# A nanobody against the loops and strands of a cupin

A phenylalanine sits in a loop of the target, a cupin type-2 domain-containing protein from Microbacteriaceae, and the starting nanobody gathers tyrosine, histidine and tryptophan rings around it.

Target sequence: MNSTSPSNGVVSGADIRIGTGGSRRFVGAEHGAEVSYFFVENQPGEGPGLHWHPYPETWVVIEGIASIAVGEETFVAGAGDTATGPAFIPHRFTNVGDGVLRIIGIHASATIIQTFLDED

Starting nanobody: EVQVVESGGGLVQPGGSLRLSCAASGFSSSSRILAMGWYRQAPGNQHERVAIIFSSGRTFYPDSVKGRFTISRDNAKNTGYLQMNSLKSEDTAVYYCATALRLSPSYGAAYWGQGTQVTVSS

This is the structural model for those sequences.
């Protein structure tokens, strides 16, 4: 009789990959966690549009240089830096370096709720 | 402690108007209000932003309320307002005011109150 040991609690990065690149989406509710995140890989000049959440977000820069906009404030962050965005306040980031940007956006929620701004 | 208090909700007929108020307090004079916003939630729905005003005076509205709702603020009183005109039954929700503050050079946070009910009903 074969028995299979349960796997540890590791979620494979390949299983949460977005598309064919290196970006990943982790939804905490699917894994018994109270936070969610995006691990994002952006080429120079890339970044999401302005958006907001009904919860705060924390960004940790792993590699590269980001310009992070929170409302009307703008910050530059490099590897090892952390920035935060309050609930309900629109934000975005852009790769302003000349190499890849790797940044983790941690959502203070087990589900991901994103609302993009429609500019007039 | 920082407090945000909403007021002005109530029952109103379709086509009517209400003015909501949002008073922010409990922070030092060196702190800066970065933005004030109004968000609403009906049962079973996600939060919807209905207006935001930044310290610059720049405003944003979704198409669902544009032309009917107007956000403003009185910086001397640390108070924001939402004038809601031409109300529809679809506007029925709990309305929350959120206030984003720069509390120190390295720390900002958003605060909101317990909400105020708006009911649009014949």
């Amino acid at each position: 009789m074969n028995s299979t040991s349960p796997s540890n609690g590791v979620v494979s990065g390949a299983d949460i990959r977005i598309g064919t690149g290196g970006s990943r989406r982790f939804v905490g509710a699917e894994h018994g966690a109270e936070v969610s995140y995006f691990f994002v890989e952006n080429q120079p000049g890339e970044g999401p549009g302005l958006h907001w959440h009904p919860y705060p977000e924390t960004w940790v820069v792993i590699e590269g240089i980001a310009s992070i906009a929170v409302g009307e404030e703008t910050f530059v962050a490099g590897a090892g830096d952390t920035a935060t965005g309050p609930a309900f306040i629109p934000h975005r980031f852009t790769n302003v370096g000349d190499g890849v940007l790797r940044i983790i956006g941690i959502h203070a929620s087990a589900t991901i709720i994103q609302t993009f701004l429609d500019e007039d | 402690e920082v407090q945000v208090v909403e007021s002005g909700g109530g029952l109103v007929q379709p086509g009517g108007s209400l003015r909501l108020s949002c008073a922010a307090s409990g922070f030092s004079s060196s702190s800066r209000i970065l933005a004030m916003g109004w968000y609403r939630q009906a049962p079973g729905n996600q939060h919807e932003r209905v207006a935001i005003i930044f310290s610059s005076g720049r405003t944003f509205y979704p198409d669902s309320v544009k032309g009917r709702f107007t956000i403003s603020r009185d910086n001397a009183k640390n108070t924001g307002y939402l004038q809601m005109n031409s109300l529809k039954s679809e506007d029925t929700a709990v309305y929350y005011c959120a206030t984003a503050l720069r509390l120190s050079p390295s720390y900002g946070a958003a605060y909101w109150g317990q909400g105020t009910q708006v009911t649009v009903s014949s």

That phenylalanine is target F88, in the loop from P86 to P90. The site also includes the target's acidic E72 and E73, and a flank around W52, L117 and D120.

All structures and outcomes here are computed estimates, not measurements. Numbering runs sequentially along each chain, without an antibody scheme. Mutations are always in the binder, and each variant is compared with its parent, the best design so far.

## The CDRs and the nearby framework

Q: Binder F54 packs against target G71, E72 and P90, while A109 only brushes target P86. What does F54W+A109E do?

A: It ranks far lower, with no dependable pose. Tryptophan may be too bulky, or glutamate unwelcome near an acidic surface.

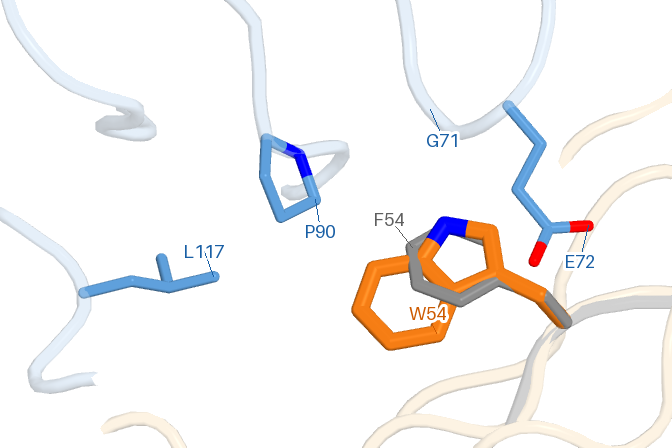
F54W is laid onto the parent's pose, with the old side chain gray, the new one orange and target G71, E72, P90 and L117 blue. Throughout, dashed lines are the polar contacts of just the one model drawn; the text follows the consensus of the predictions, so the two can differ.

Q: Binder L34 rests on target E73, and A100 on target I89. How does L34H+A100V fare?

A: The variant ranks much lower and cannot be placed reliably. A polar ring at 34 or extra bulk at 100 could disturb the packing.

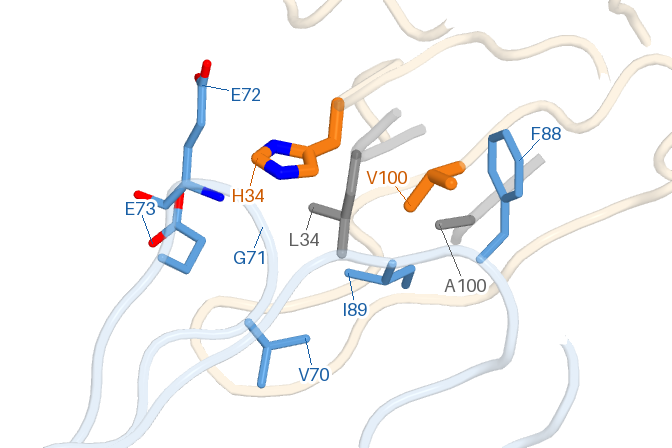
L34H+A100V is shown with target V70 to E73, F88 and I89.

Q: What about L34V+A109Y, which alters the leucine on target E73 and the alanine grazing target P86?

A: This ranks lower. Its pose is uncertain, so contacts cannot show which mutation is responsible.

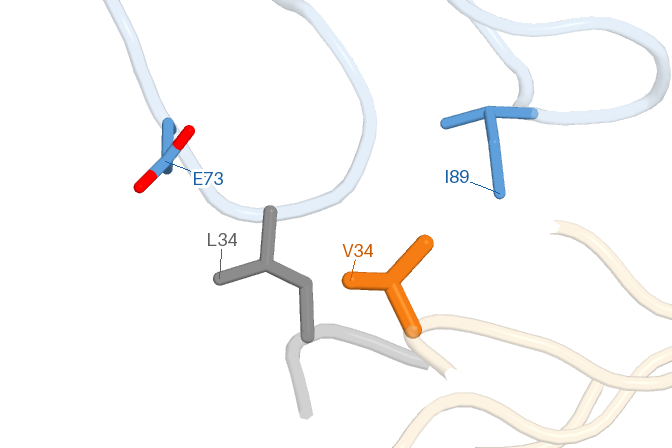
L34V appears beside target E73 and I89.

Q: Binder R58 has only faint contact with target E72, as does G108 with target P86. What follows from R58Y+G108N?

A: The design ranks far lower, and its placement is unresolved. Losing a positive charge near target E72 may matter, or asparagine may suit position 108 poorly.

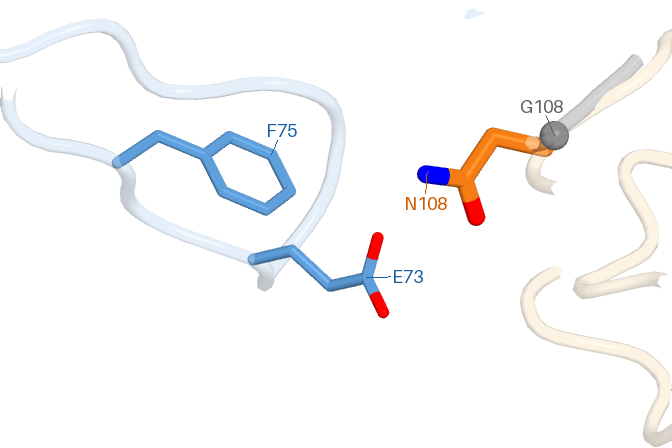
G108N is overlaid on the parent's pose near target E73 and F75.

Q: Framework residue F60 lies against target L117, and A109 skims target P86. Where does F60Y+A109E land?

A: It ranks far lower, without a trustworthy pose. Both variants carrying A109E drop sharply, which casts suspicion on the glutamate without isolating it.

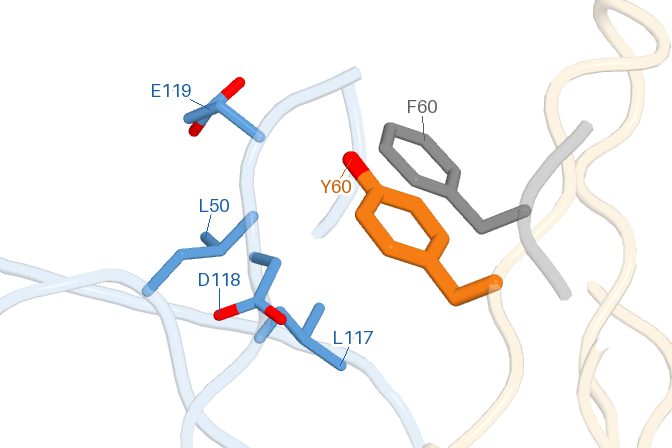
F60Y is shown with target L50, L117, D118 and E119.

Q: F54W+R58D changes the ring on target G71, E72 and P90, and the arginine just reaching E72. What happens?

A: The pair ranks much lower, and no clear arrangement emerges. Aspartate could repel target E72, and the larger ring may again be hard to fit.

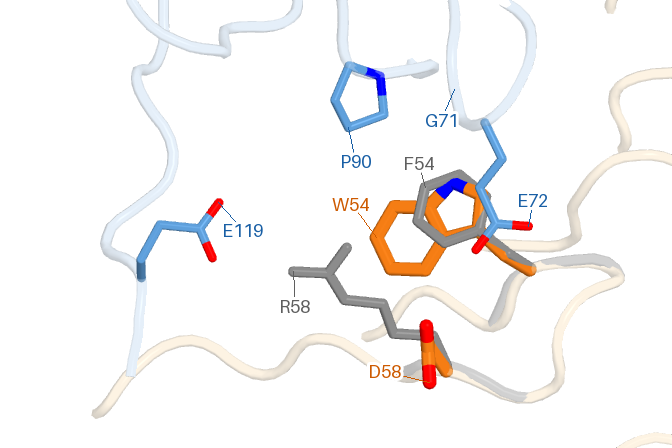
F54W+R58D is laid onto the parent's pose beside target G71, E72, P90 and E119.

Q: Binder S56 hydrogen-bonds to target E72, next to where F54 covers target G71, E72 and P90. How does F54S+S56Y compare?

A: It ranks far lower, with its position on the target in doubt. Removing both the ring at 54 and the short hydrogen-bond donor at 56 plausibly spoils the fit around target E72.

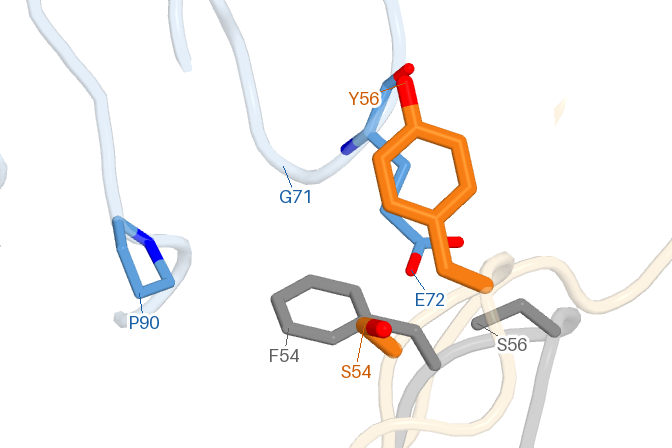
F54S+S56Y is overlaid on the parent's pose with target G71, E72 and P90.

## CDR3 and the target loop around P86

Q: Binder G108 hardly reaches target P86, while A110 packs against it. What does G108I+A110S bring?

A: It ranks far higher and becomes the parent. I108 lies across target strand residues V70, E73 and F75. S110 keeps the contact with target P86, adds I89 and hydrogen-bonds to the backbone of A87. Elsewhere, binder H47 gains target W52. Covering a largely nonpolar patch and satisfying a backbone polar group could both contribute.

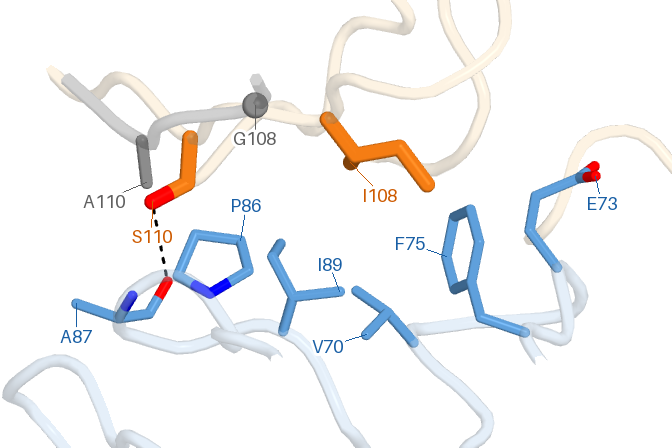
G108I+A110S is shown among target V70, E73, F75, P86, A87 and I89.

Q: Binder S110 now meets target P86, A87 and I89, and R58 grazes target E72. What is the effect of R58G+S110G?

A: This variant ranks much lower and lacks a reliable pose. The glycines remove a hydroxyl and a positive charge, and may also loosen their loops.

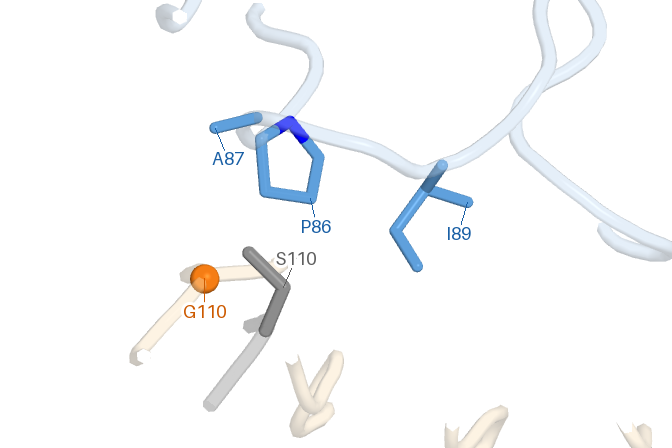
S110G appears with target P86, A87 and I89.

Q: Binder S56 hydrogen-bonds to target E72, F60 touches target L117, and S110 holds target P86, A87 and I89. How does S56T+F60Y+S110A do?

A: It ranks lower. T56 keeps a hydrogen bond to target E72 but loses the backbone one, and Y60 touches target L117 and D120. A110 still packs against target P86 and I89, without the bond to A87. The missing hydrogen bonds are a likely cost.

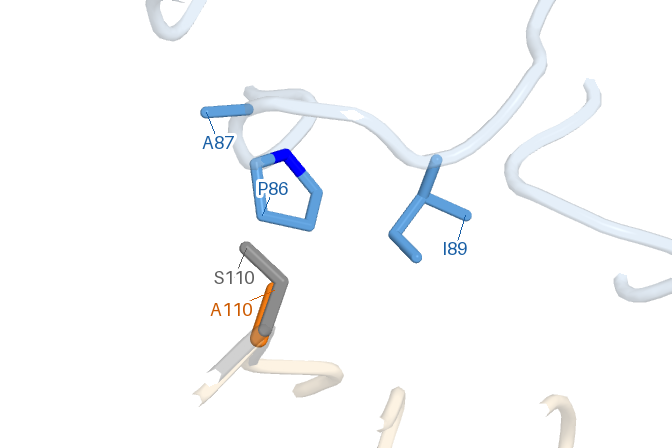
S110A is shown beside target P86, A87 and I89.

## The target's acidic pair and L117 flank

Q: In this parent, R32 brushes target E73, S56 bonds to target E72, and F60 rests on target L117. What comes of R32S+S56G+F60W?

A: The result ranks far lower, with no settled pose. The lost charge, the lost hydroxyl and the larger ring are all possible causes.

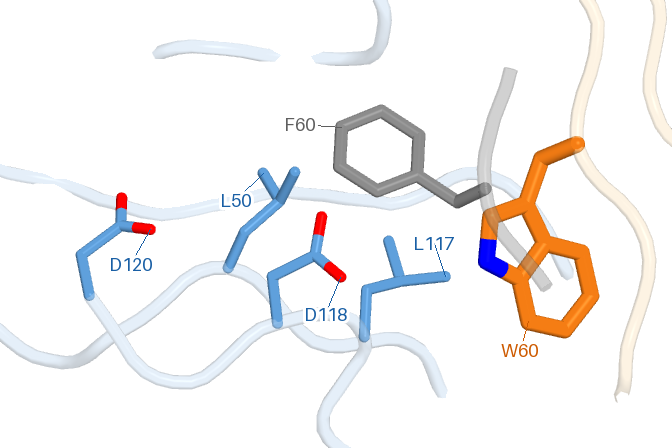
F60W is shown with target L50, L117, D118 and D120.

Q: And R32F+S56D, replacing the same arginine near target E73 and the serine bonded to target E72?

A: It too ranks far lower and cannot be positioned with confidence. Both mutations make the binder more negative opposite the target's glutamates, so repulsion is a reasonable guess.

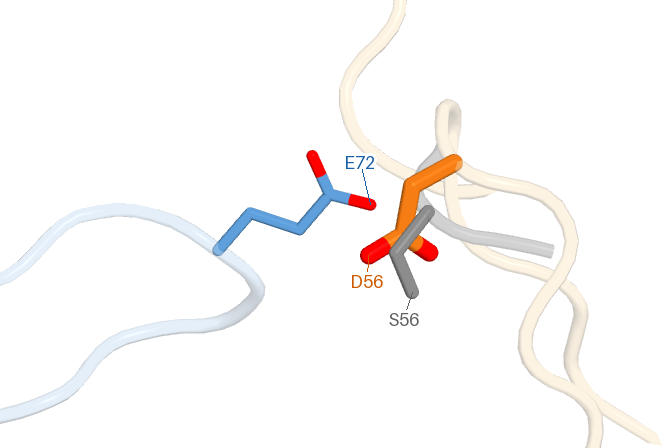
S56D appears next to target E72.

Q: Binder L34 still packs against target E73, and F60 against target L117. Where does L34T+F60Y stand?

A: It ranks higher, and both mutations are carried forward. T34 and Y60 keep the same partners, while binder S56 loses its backbone hydrogen bond to target E72. These contacts do not explain the gain.

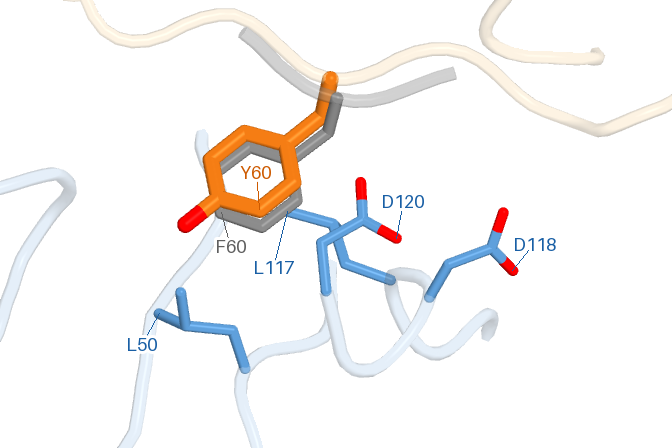
F60Y is shown near target L50, L117, D118 and D120.

Q: Binder T34 touches target E73, Y60 touches target L117, and Y107 has no lasting target contact. What does T34V+Y60D+Y107V do?

A: Ranking higher, it takes over as parent. V34 stays on target E73, D60 only grazes target L117, and V107 still has no steady partner. Elsewhere, binder S55 gains a hydrogen bond to target E72, S56 regains its backbone bond there, and R102 packs against target F75. The benefit may come indirectly from the loops settling, and no single mutation can be credited.

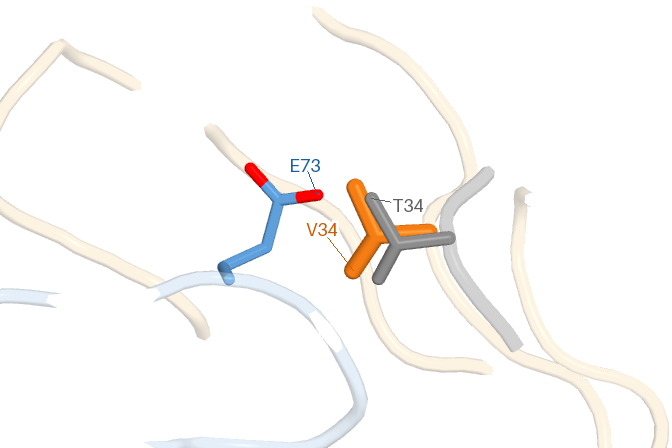
T34V is shown beside target E73.

## Nonpolar packing by CDR2 and CDR3

Q: Binder I52 sits on target P90, and F54 on target G71 and E72. How does I52M+F54M fare?

A: It ranks far lower. The methionines touch the same target residues, so the contacts offer no explanation. Flexible chains may fill this space less snugly than a branched chain and a flat ring.

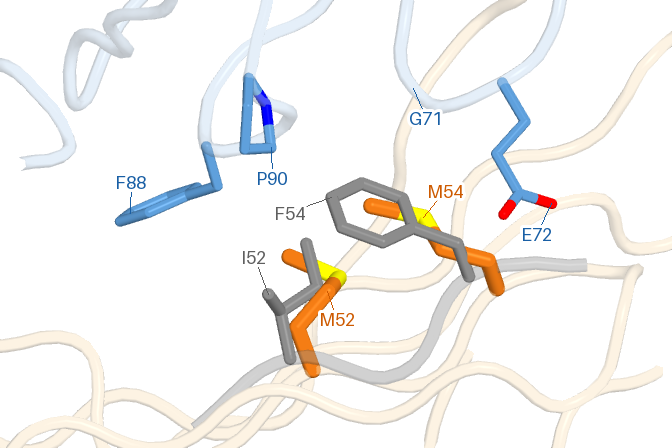
I52M+F54M appears with target G71, E72, F88 and P90.

Q: Binder D60 skims target L117, while I108 covers target V70, E73 and F75. What happens with D60Y+I108A?

A: The variant ranks much lower. Y60 only brushes target D120, and A108 leaves the strand patch for a faint contact with target P86. Binder V34 loses target E73, while the S55 hydrogen bond and an R58 salt bridge to target E72 disappear. Since an earlier parent accommodates Y60, shortening I108 is the likelier cause.

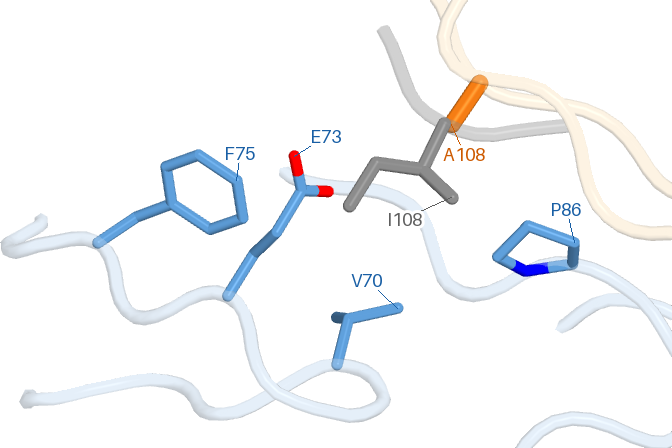
I108A is shown with target V70, E73, F75 and P86.

## The whole interface

The best design carries L34V+F60D+Y107V+G108I+A110S. It ranks far higher than the start, and its interface is predicted with confidence.

Final nanobody: EVQVVESGGGLVQPGGSLRLSCAASGFSSSSRIVAMGWYRQAPGNQHERVAIIFSSGRTDYPDSVKGRFTISRDNAKNTGYLQMNSLKSEDTAVYYCATALRLSPSVIASYWGQGTQVTVSS

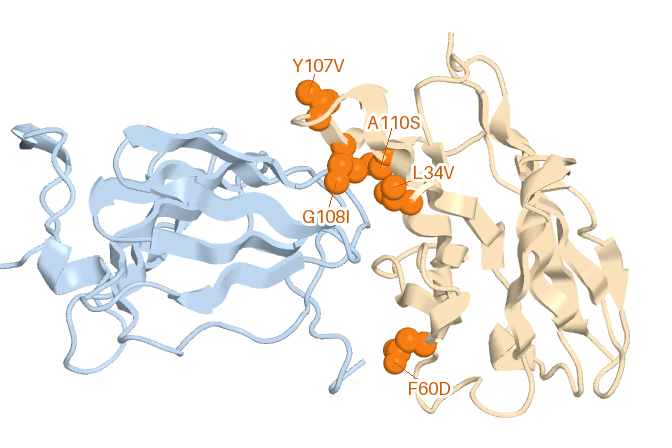
The final complex shows the target in pale blue, the binder in pale orange and the side chains that differ from the start as orange spheres.

The predictions favor a CDR3 with a sizeable nonpolar side chain at 108, over target V70, E73 and F75, together with a small hydroxyl at 110 that reaches the backbone of target A87. Binder Y39, H47, A98 and W112 surround target F88, although no variant tests them.

At the acidic pair, the models favor hydrogen-bond donors and positive charge: binder S55, S56 and R58 for target E72, and binder R32 and R102 for target E73. Alongside these, they favor keeping the binder's branched I52 and aromatic F54. Binder positions 34 and 60 look more tolerant, with leucine, threonine or valine at the first and phenylalanine, tyrosine or aspartate at the second.

The changes to avoid appear to be acids at binder positions 56, 58 and 109, replacing F54, and trimming away the side chains of I108 or S110. Each is an inference from mutations made in combination.